Substitutions in an antibody against a DUF2093 protein

The target is a DUF2093 domain-containing protein from Hyphomicrobiales, with this sequence: MNRFESPRSSEAVLRYLDGDYEIVKHGSFVSCAVTGAPIPLDELKYWSVARQEPYASGLISFERELEMNPELRSRKKA

The starting antibody Fv, numbered sequentially along each chain, is: VH: QVQLQQPGAELVKPGASVKLSCKASGYFFLSSYINWVKQRPGQGLEWIGNIYLYDGDTNYNERFKSKATLTVDTSSSTAYMQLSSLTSDDSAVYYCARSLEGSYAFDYWGQGTLVTVSA VL: EIVMTQAAPSVPVTPGESVSISCRSSKSLLDSFGRNYLYWFLQRPGQSPQLLIYRASNRASGVPDRFSGSGSGTAFTLRISRVEAEDVGVYYCLQFLESPYTFGAGTKLELK

Modelled complex:
């Protein structure tokens, strides 16, 4: 099974904003900053404005936050 | 500093089973796979299978499905591989190595456990 | 299952020389996004394998720039410029496109 869809292959460059993003360079996907997984733009749901990083899933986004903010590791998930 | 910790050696008898551990230390993403790789003395590398730390989802190389069973203890970030019905062909170094769901793979390796199957 | 072939089992080299190591796959390693799932590893004597190159051409963190990867589809090359003593070991390619993930048989780099 090929887990990657067949979009036209070029990587986009985005500027991430609160609640939205701007296209800096046109493309069909971005790479998850943590895993390197390709994320088609129409499936992109998770990103950090502060780090300018997209994430493949909410779990990965949460774990990245814990990695970058060690003080949060002793707390329950929000 | 992410590390994968494996015991150095296991001496076991033919026909028995052994359970090998691979403990992730440092901050380690639960959204990681732990891969298991076999290397017989003087030989190349064979992928056995992997397991997702978060939920225990497994993928096996067909050649190892009847030999290896992969499990995890998510709370301790420890992956396990049980090898059953041991024979001399199972004598090898067994490595664990991390991969993530995308394209970052095999970037951290344990030091390997030498399994010696001897009467 | 994808067969990975490293045709040369060993390559002798004089320190300071450049060397290339080849790897071929029985099936294209390109995904639908145009990325090659070919990885290179060095296993030094007595050590675990170490990732050198991911996705055919990208150096892993801490890997010197004298290591470079190239190729696409079914044919790939690892190039080592100005070989040093610490480069001795066995070089493996791995396909990470589809399960079961498979390694080449390895190419041993030996100093003369």
């Amino acid at each position: 099974m090929n887990r990657f869809e067949s979009p036209r292959s070029s990587e986009a460059v985005l500027r991430y904003l609160d609640g939205d993003y701007e296209i800096v360079k046109h493309g069909s996907f971005v790479s998850c900053a943590v895993t390197g997984a390709p994320i088609p733009l129409d499936e992109l749901k998770y990103w950090s404005v502060a780090r300018q990083e997209p994430y493949a899933s909410g779990l990965i986004s949460f774990e990245r936050e814990l990695e970058m903010n060690p003080e949060l590791r002793s707390r329950k998930k929000a | 500093q992410v590390q994968l910790q494996q015991p150095g050696a296991e001496l076991v008898k033919p026909g028995a089973s052994v359970k090998l551990s691979c403990k992730a230390s440092g901050y380690f993403f639960l959204s990681s796979y732990i891969n298991w790789v076999k290397q017989r003395p003087g030989q190349g590398l064979e992928w056995i299978g992997n397991i997702y730390l978060y939920d225990g989802d497994t993928n096996y190389n067909e050649r190892f499905k009847s030999k290896a069973t992969l499990t995890v203890d998510t709370s301790s970030s420890t992956a396990y591989m049980q090898l059953s019905s041991l024979t001399s062909d199972d004598s090898a170094v067994y490595y664990c190595a991390r991969s993530l769901e995308g394209s970052y793979a095999f970037d951290y390796w344990g030091q390997g456990t030498l399994v010696t199957v001897s009467a | 299952e994808i067969v990975m072939t490293q045709a040369a089992p060993s390559v002798p080299v004089t320190p300071g020389e450049s060397v290339s190591i080849s790897c071929r796959s029985s099936k294209s390693l390109l995904d639908s996004f145009g990325r090659n799932y070919l990885y290179w590893f060095l296993q030094r004597p007595g050590q675990s394998p170490q990732l050198l190159i991911y996705r055919a051409s990208n150096r892993a963190s801490g890997v010197p720039d004298r290591f470079s990867g190239s190729g696409s589809g079914t044919a790939f090359t690892l190039r080592i410029s100005r070989v040093e003593a610490e480069d001795v070991g066995v070089y493996y390619c791995l396909q990470f496109l589809e399960s079961p993930y498979t390694f080449g048989a390895g190419t041993k780099l030996e100093l003369k």

Every structure here, and every gain, loss or lack of change, is a computed estimate rather than a measurement.

Q: What does heavy Y27F do in CDR-H1 of the starting design?

A: It is computed to be unfavorable, so the starting design remains the parent sequence. Heavy Tyr27 hydrogen-bonds to the backbone of target Glu63 and lies against the target's helical residues Glu63, Leu66, Glu67 and Arg73. Phenylalanine keeps no steady contact, and the pose shifts: heavy Phe29 leaves target Val34, Glu63 and Glu67, while heavy Phe28 moves onto target Val34, Glu63 and Arg64. The tyrosine hydroxyl probably helps hold the loop in register.

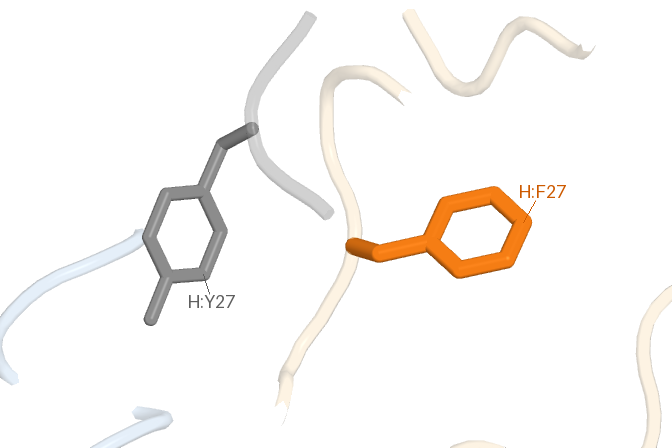
Heavy Y27F is shown with the old binder laid onto the new pose, the old side chain gray and the new one orange, and no target residue (blue in close-ups) near enough to draw. These views use one predicted model apiece and draw its polar contacts as dashes; the text goes by what most predictions agree on, which may be fewer bonds.

Q: How does heavy G102N fare in CDR-H3?

A: The computed effect is unfavorable, and glycine stays. Heavy Gly102 only brushes target Thr35, Gly36 and Ala37, and asparagine grazes Ala37 alone. So small a change in contacts explains little, but glycine allows close approaches and backbone angles that other residues find difficult, and this loop may depend on that.

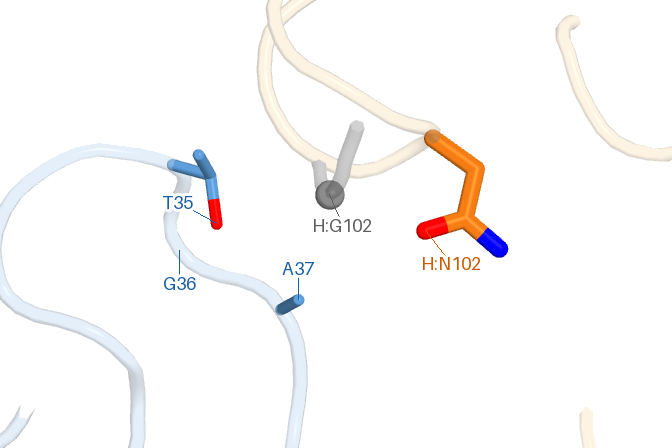
Heavy G102N is shown beside target Thr35, Gly36 and Ala37.

Q: What about an aromatic ring at the same position, with heavy G102F?

A: This substitution is computed to be unfavorable and is dropped. Phenylalanine rests against target Ala37 and Pro38, making fuller contact than glycine does. The added contact evidently fails to pay for itself, perhaps because a side chain here strains the loop.

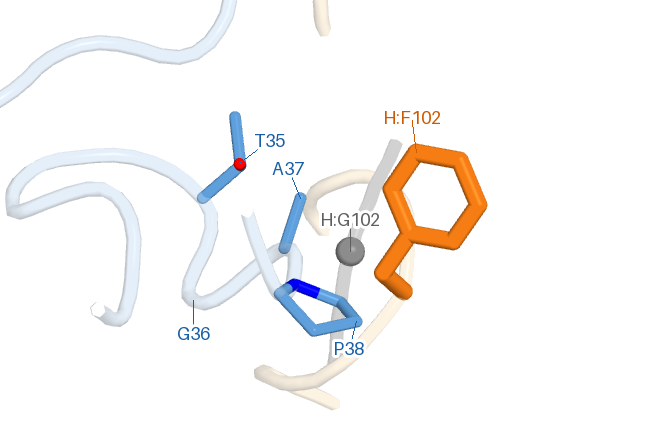
Heavy G102F is shown with target Thr35, Gly36, Ala37 and Pro38.

Q: What follows from heavy Y54L in CDR-H2?

A: The step is computed to be favorable, and heavy Leu54 enters the parent sequence. The tyrosine sits against target Leu59, whereas the leucine only skims it. The contacts do not explain the gain, though a smaller nonpolar side chain may fit more easily beside this helix.

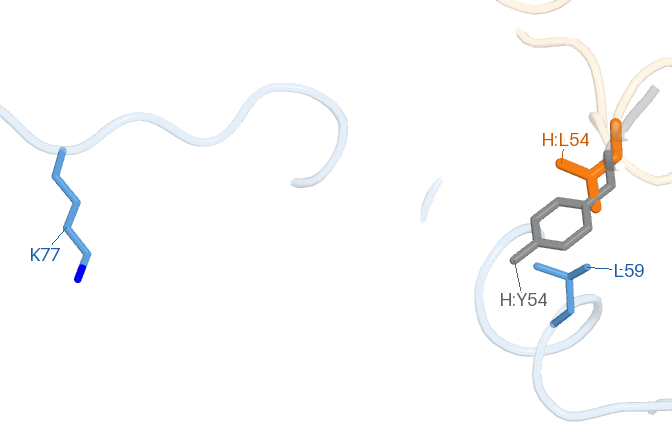
Heavy Y54L is shown near target Leu59 and Lys77.

Q: What happens when heavy F29Y adds a hydroxyl in CDR-H1?

A: The result is computed to be favorable, and heavy Tyr29 joins Leu54 in the parent sequence. In the current pose, heavy Phe29 lies against target Val34, Glu63, Arg64 and Glu67, bridging a loop and a helix. Tyrosine preserves all of this and adds a hydrogen bond to Glu67. A hydroxyl is a natural partner for a carboxylate, so the bond may contribute in this setting.

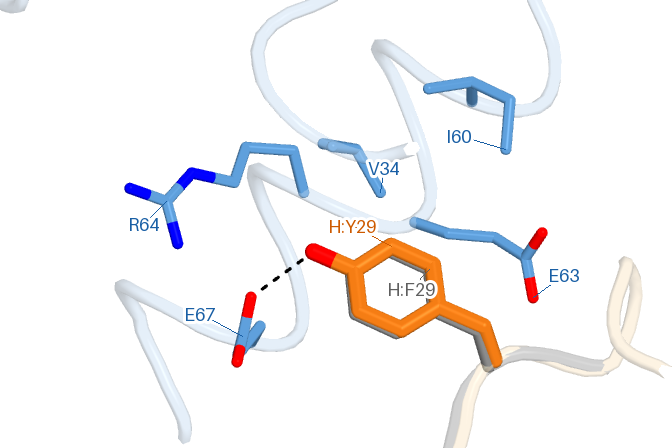
Heavy F29Y is shown among target Val34, Ile60, Glu63, Arg64 and Glu67.

Q: How does a smaller polar residue compare there, with heavy Y29N?

A: It is computed to be strongly unfavorable, and tyrosine is retained. Asparagine touches only target Glu63, giving up Val34, Arg64 and Glu67 along with the hydrogen bond. Heavy Tyr27 also stops resting against Glu63. Polarity apparently cannot replace the reach and broad face of a ring.

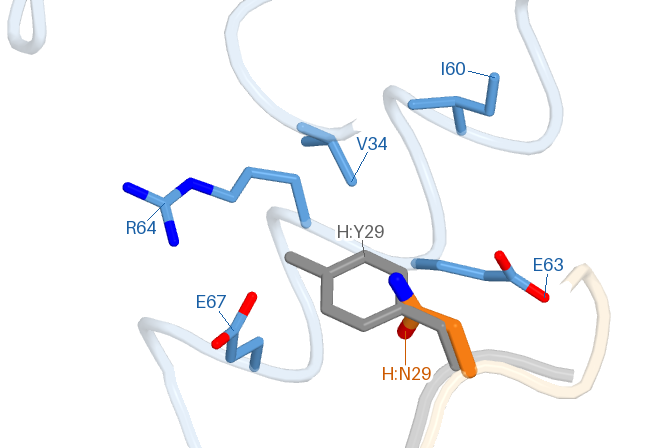
Heavy Y29N is shown with target Val34, Ile60, Glu63, Arg64 and Glu67.

Q: What is the effect of heavy L100F in CDR-H3?

A: This one is computed to be favorable, so the parent sequence now carries heavy F29Y/Y54L/L100F. Leucine and phenylalanine both lie against target Val34 and Thr35. With the partners unchanged, a plausible reading is that the larger, flatter side chain covers their methyl groups better. The gain comes even though heavy Tyr27 loses its hydrogen bond to the backbone of target Glu63.

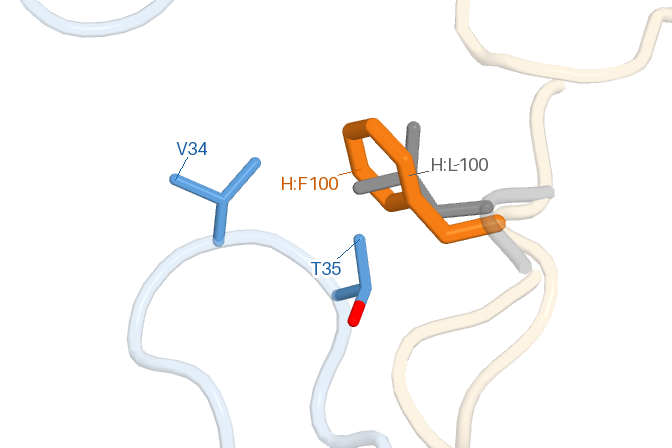
Heavy L100F is shown next to target Val34 and Thr35.

Q: What does removing a CDR-H3 hydroxyl do, with heavy Y104F?

A: The computed effect is neutral, and the parent sequence keeps tyrosine. Either ring covers target Val34, Thr35 and Gly36, and either residue hydrogen-bonds to Thr35 from backbone to backbone. None of these interactions needs the hydroxyl, which probably explains the tie.

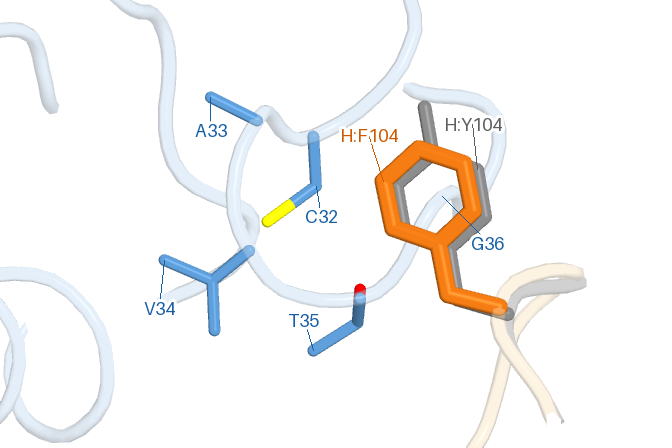
Heavy Y104F is shown beside the target stretch from Cys32 to Gly36.

Q: Turning to CDR-L1, how does light R35N fare?

A: It is computed to make no real difference and is not carried forward. Light Arg35 lies along target Phe29 and Pro38 and hydrogen-bonds to target Ser31 and the backbone of Gly36. Asparagine loses the bonds and merely grazes Phe29 and Pro38. The contacts alone would suggest a loss, but arginine's bonds may barely repay the cost of fixing a long side chain and stripping away its water.

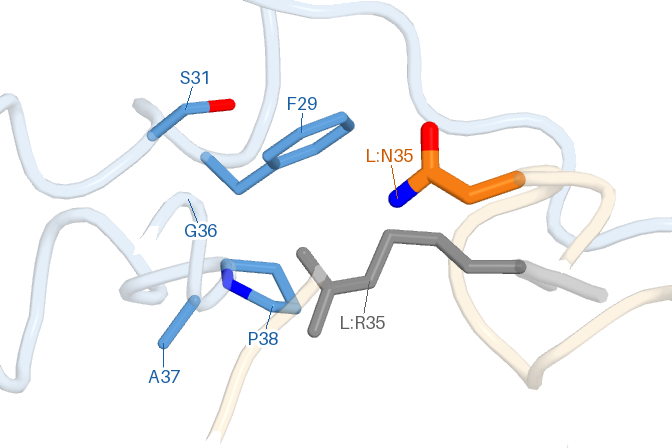
Light R35N is shown with target Phe29, Ser31, Gly36, Ala37 and Pro38.

Q: What comes of heavy L53I in CDR-H2?

A: The outcome is computed to be neutral, and leucine stays. Neither residue has a lasting contact with the target, so exchanging these similar nonpolar side chains leaves little for the interface to respond to.

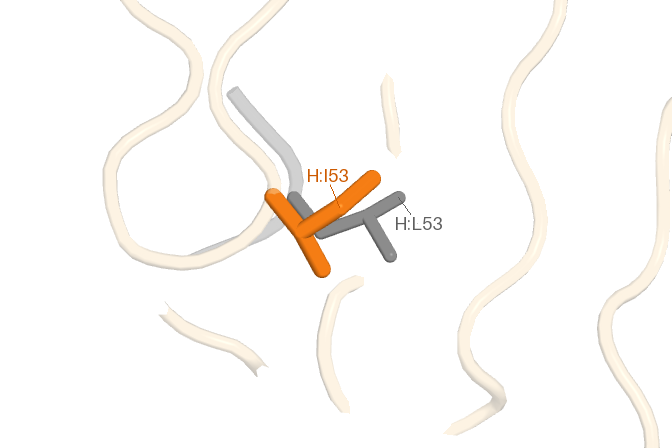
Heavy L53I is shown with no target residue close enough to draw.

Q: What happens with heavy S103K in CDR-H3?

A: The substitution is computed to be unfavorable and is set aside. The backbone of heavy Ser103 pairs with the backbones of target Thr35 and Gly36, and its hydroxyl also bonds to the Gly36 backbone. Lysine preserves only the pairing with Thr35. Serine seems suited to this spot because it offers a hydrogen-bonding group very close to the main chain.

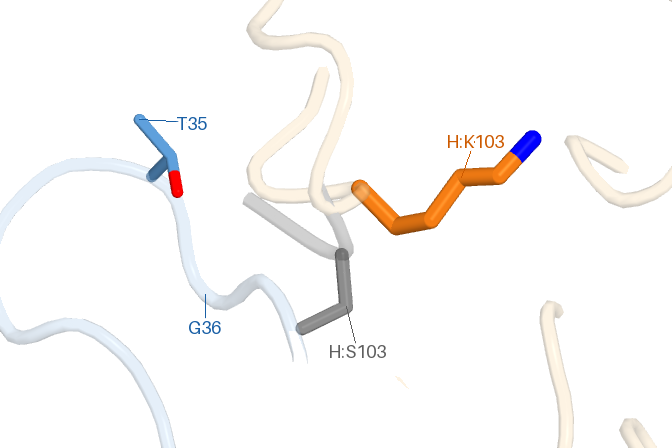
Heavy S103K is shown beside target Thr35 and Gly36.

Q: Back in CDR-H1, what does heavy Y29S do?

A: The computed result is strongly unfavorable, so heavy Tyr29 remains. Serine hydrogen-bonds to target Glu63 but gives up the ring's contacts with Val34, Glu63, Arg64 and Glu67, and the bond to Glu67. Its neighbors adjust too: heavy Tyr27 bonds to the backbone of Glu63 instead of its side chain, and heavy Ser31 loses its backbone bond to Glu63. As with asparagine, the missing ring is the likely cause.

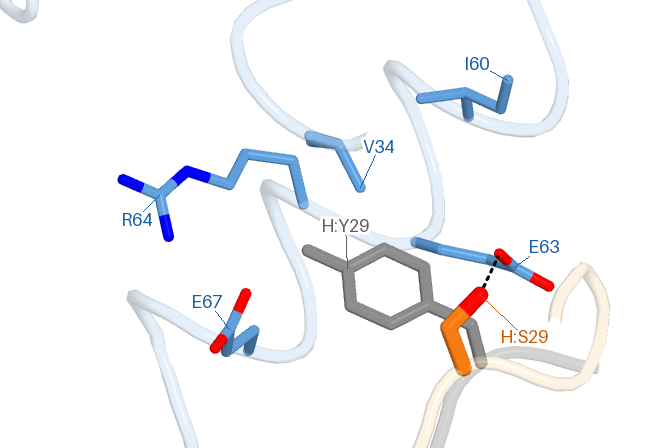
Heavy Y29S is shown among target Val34, Ile60, Glu63, Arg64 and Glu67.

Q: How does the design respond to light F33V in CDR-L1?

A: The step is computed to be strongly unfavorable and is discarded. Light Phe33 lies against target Phe29, Pro38 and Pro40, a nonpolar patch well suited to an aromatic ring. With valine, the complex cannot be modelled in any reliable arrangement, so its contacts are unknown. Valine may simply be too short to span the patch.

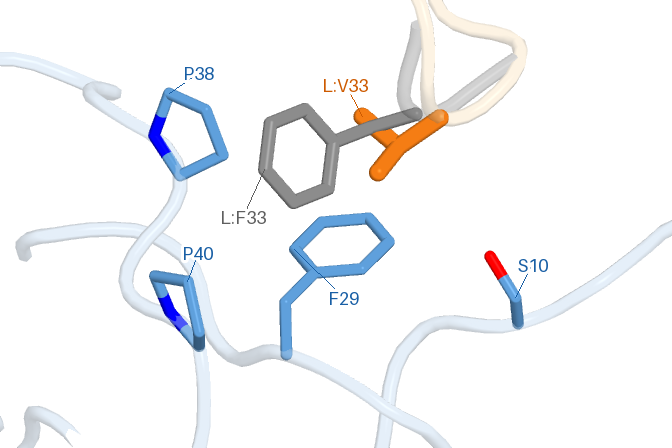
Light F33V is shown with the variant laid onto the earlier design's pose, near target Ser10, Phe29, Pro38 and Pro40.

Q: What does heavy Y29F, a return to the original residue, do in the present parent sequence?

A: Its computed effect is neutral, and tyrosine is kept. Phenylalanine loses the hydrogen bond to target Glu67 but still meets Val34, Glu63, Arg64 and Glu67, while heavy Tyr27 regains its bond to the Glu63 backbone. The earlier advantage of tyrosine therefore seems to depend on context, since heavy Phe100 has arrived in between. The ring appears to be the consistent requirement.

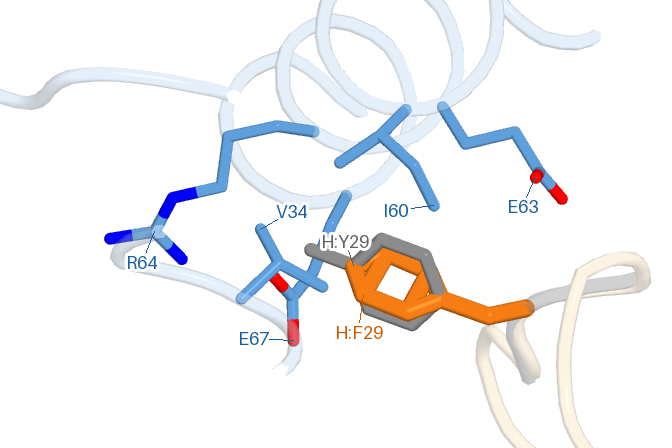
Heavy Y29F is shown with target Val34, Ile60, Glu63, Arg64 and Glu67.

Q: What about a nonpolar replacement in CDR-H3, heavy S103L?

A: It is computed to be strongly unfavorable, and serine stays. Leucine keeps the backbone pairing with target Thr35, but it leans against Gly36 without any of serine's hydrogen bonds to it. Lysine loses the same bonds, which suggests that they matter. Leucine may do further harm by covering polar backbone atoms that it cannot satisfy.

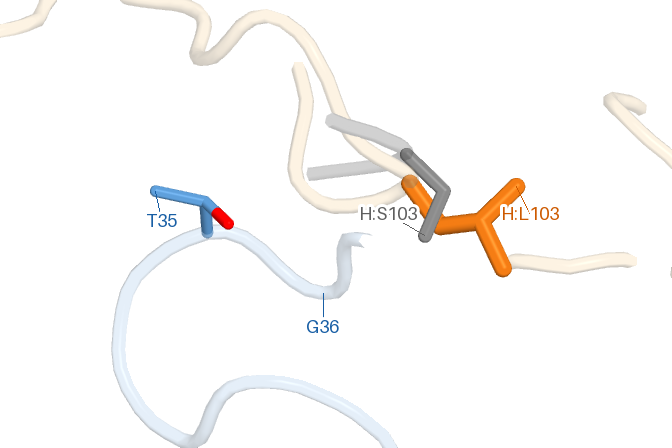
Heavy S103L is shown next to target Thr35 and Gly36.

Q: What is the effect of heavy G102L?

A: This substitution is computed to be strongly unfavorable and is left out. Like phenylalanine, leucine presses against target Ala37 and Pro38, where glycine only skirts Thr35, Gly36 and Ala37. Polar, aromatic and aliphatic replacements all lose, which points to a need for glycine's compactness or flexibility. The contacts do not show why leucine costs so much.

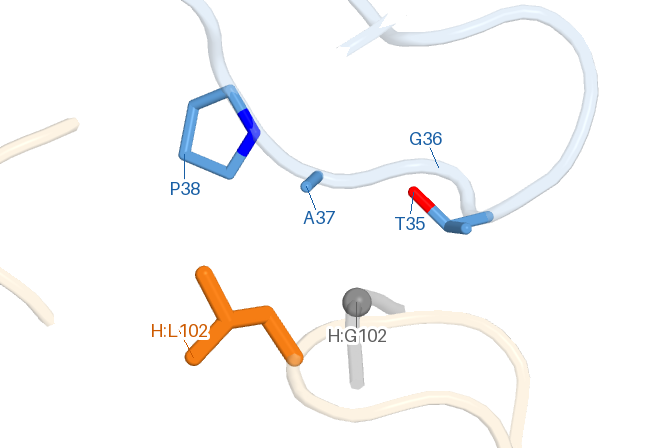
Heavy G102L is shown with target Thr35, Gly36, Ala37 and Pro38.

Q: How does a different ring fare, with heavy Y104H?

A: The computed outcome is essentially unchanged, so tyrosine remains. Histidine keeps the contacts with target Val34, Thr35 and Gly36 and the backbone pairing with Thr35, and it adds hydrogen bonds to the backbones of Val34 and Gly36. These bring no net gain, possibly because they only replace bonds to water.

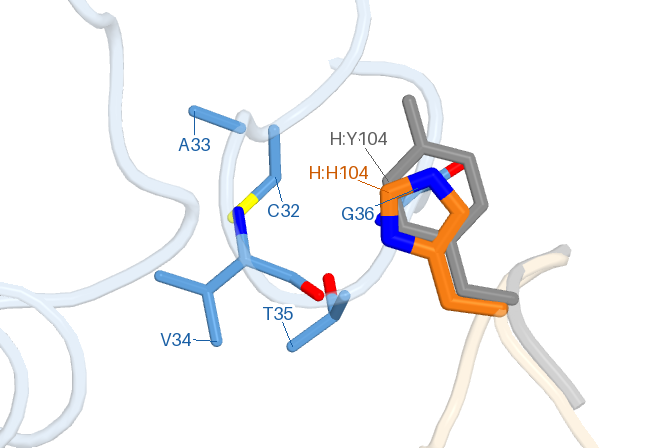
Heavy Y104H is shown beside the target stretch from Cys32 to Gly36.

Q: What does heavy L30I do in CDR-H1?

A: The change is computed to be neutral and is not adopted. Both residues hydrogen-bond to target Glu63 through their own backbone, so the side chain probably has little say in the interaction.

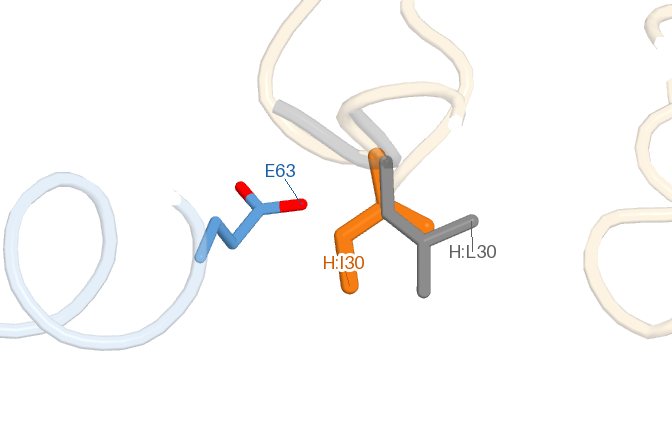
Heavy L30I is shown near target Glu63.

The best design overall carries heavy F29Y/Y54L/L100F with the light chain unchanged. It is computed to be far more favorable than the start, and its interface is predicted with confidence.

Its sequence is: VH: QVQLQQPGAELVKPGASVKLSCKASGYFYLSSYINWVKQRPGQGLEWIGNIYLLDGDTNYNERFKSKATLTVDTSSSTAYMQLSSLTSDDSAVYYCARSFEGSYAFDYWGQGTLVTVSA VL: EIVMTQAAPSVPVTPGESVSISCRSSKSLLDSFGRNYLYWFLQRPGQSPQLLIYRASNRASGVPDRFSGSGSGTAFTLRISRVEAEDVGVYYCLQFLESPYTFGAGTKLELK

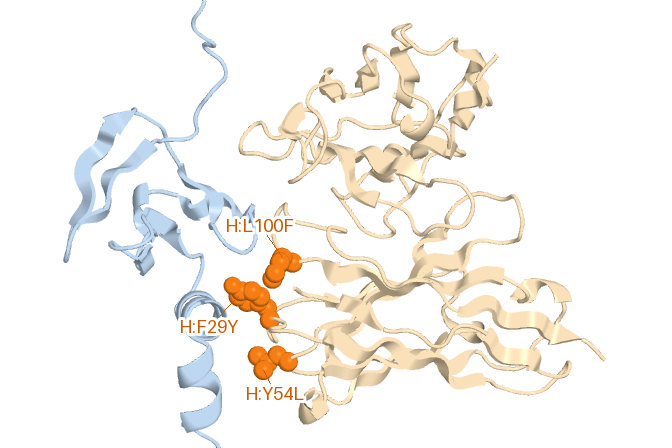
The whole final complex is shown with the target pale blue, the binder pale orange and the side chains that differ from the start as orange spheres.

On the target's helical surface around Glu63, the predictions favor tyrosine at heavy 27 and an aromatic ring at heavy 29, where tyrosine and phenylalanine end up comparable. Heavy Ser31 and the backbone of heavy 30 supply further hydrogen bonds to Glu63. At heavy 54, near target Leu59, leucine is preferred to tyrosine.

Along target Val34, Thr35 and Gly36, the predictions favor phenylalanine at heavy 100, glycine at heavy 102 and serine at heavy 103, with tyrosine, phenylalanine or histidine serving equally at heavy 104. The target's patch of Phe29, Pro38 and Pro40 is better served by phenylalanine at light 33, while light 35 tolerates asparagine as well as arginine.

The predictions argue against removing the hydroxyl at heavy 27, shrinking the rings at heavy 29 or light 33, and adding bulk at heavy 102 or 103. They favor a binder that lays rings across the target's broad surfaces and keeps small residues where the backbones meet.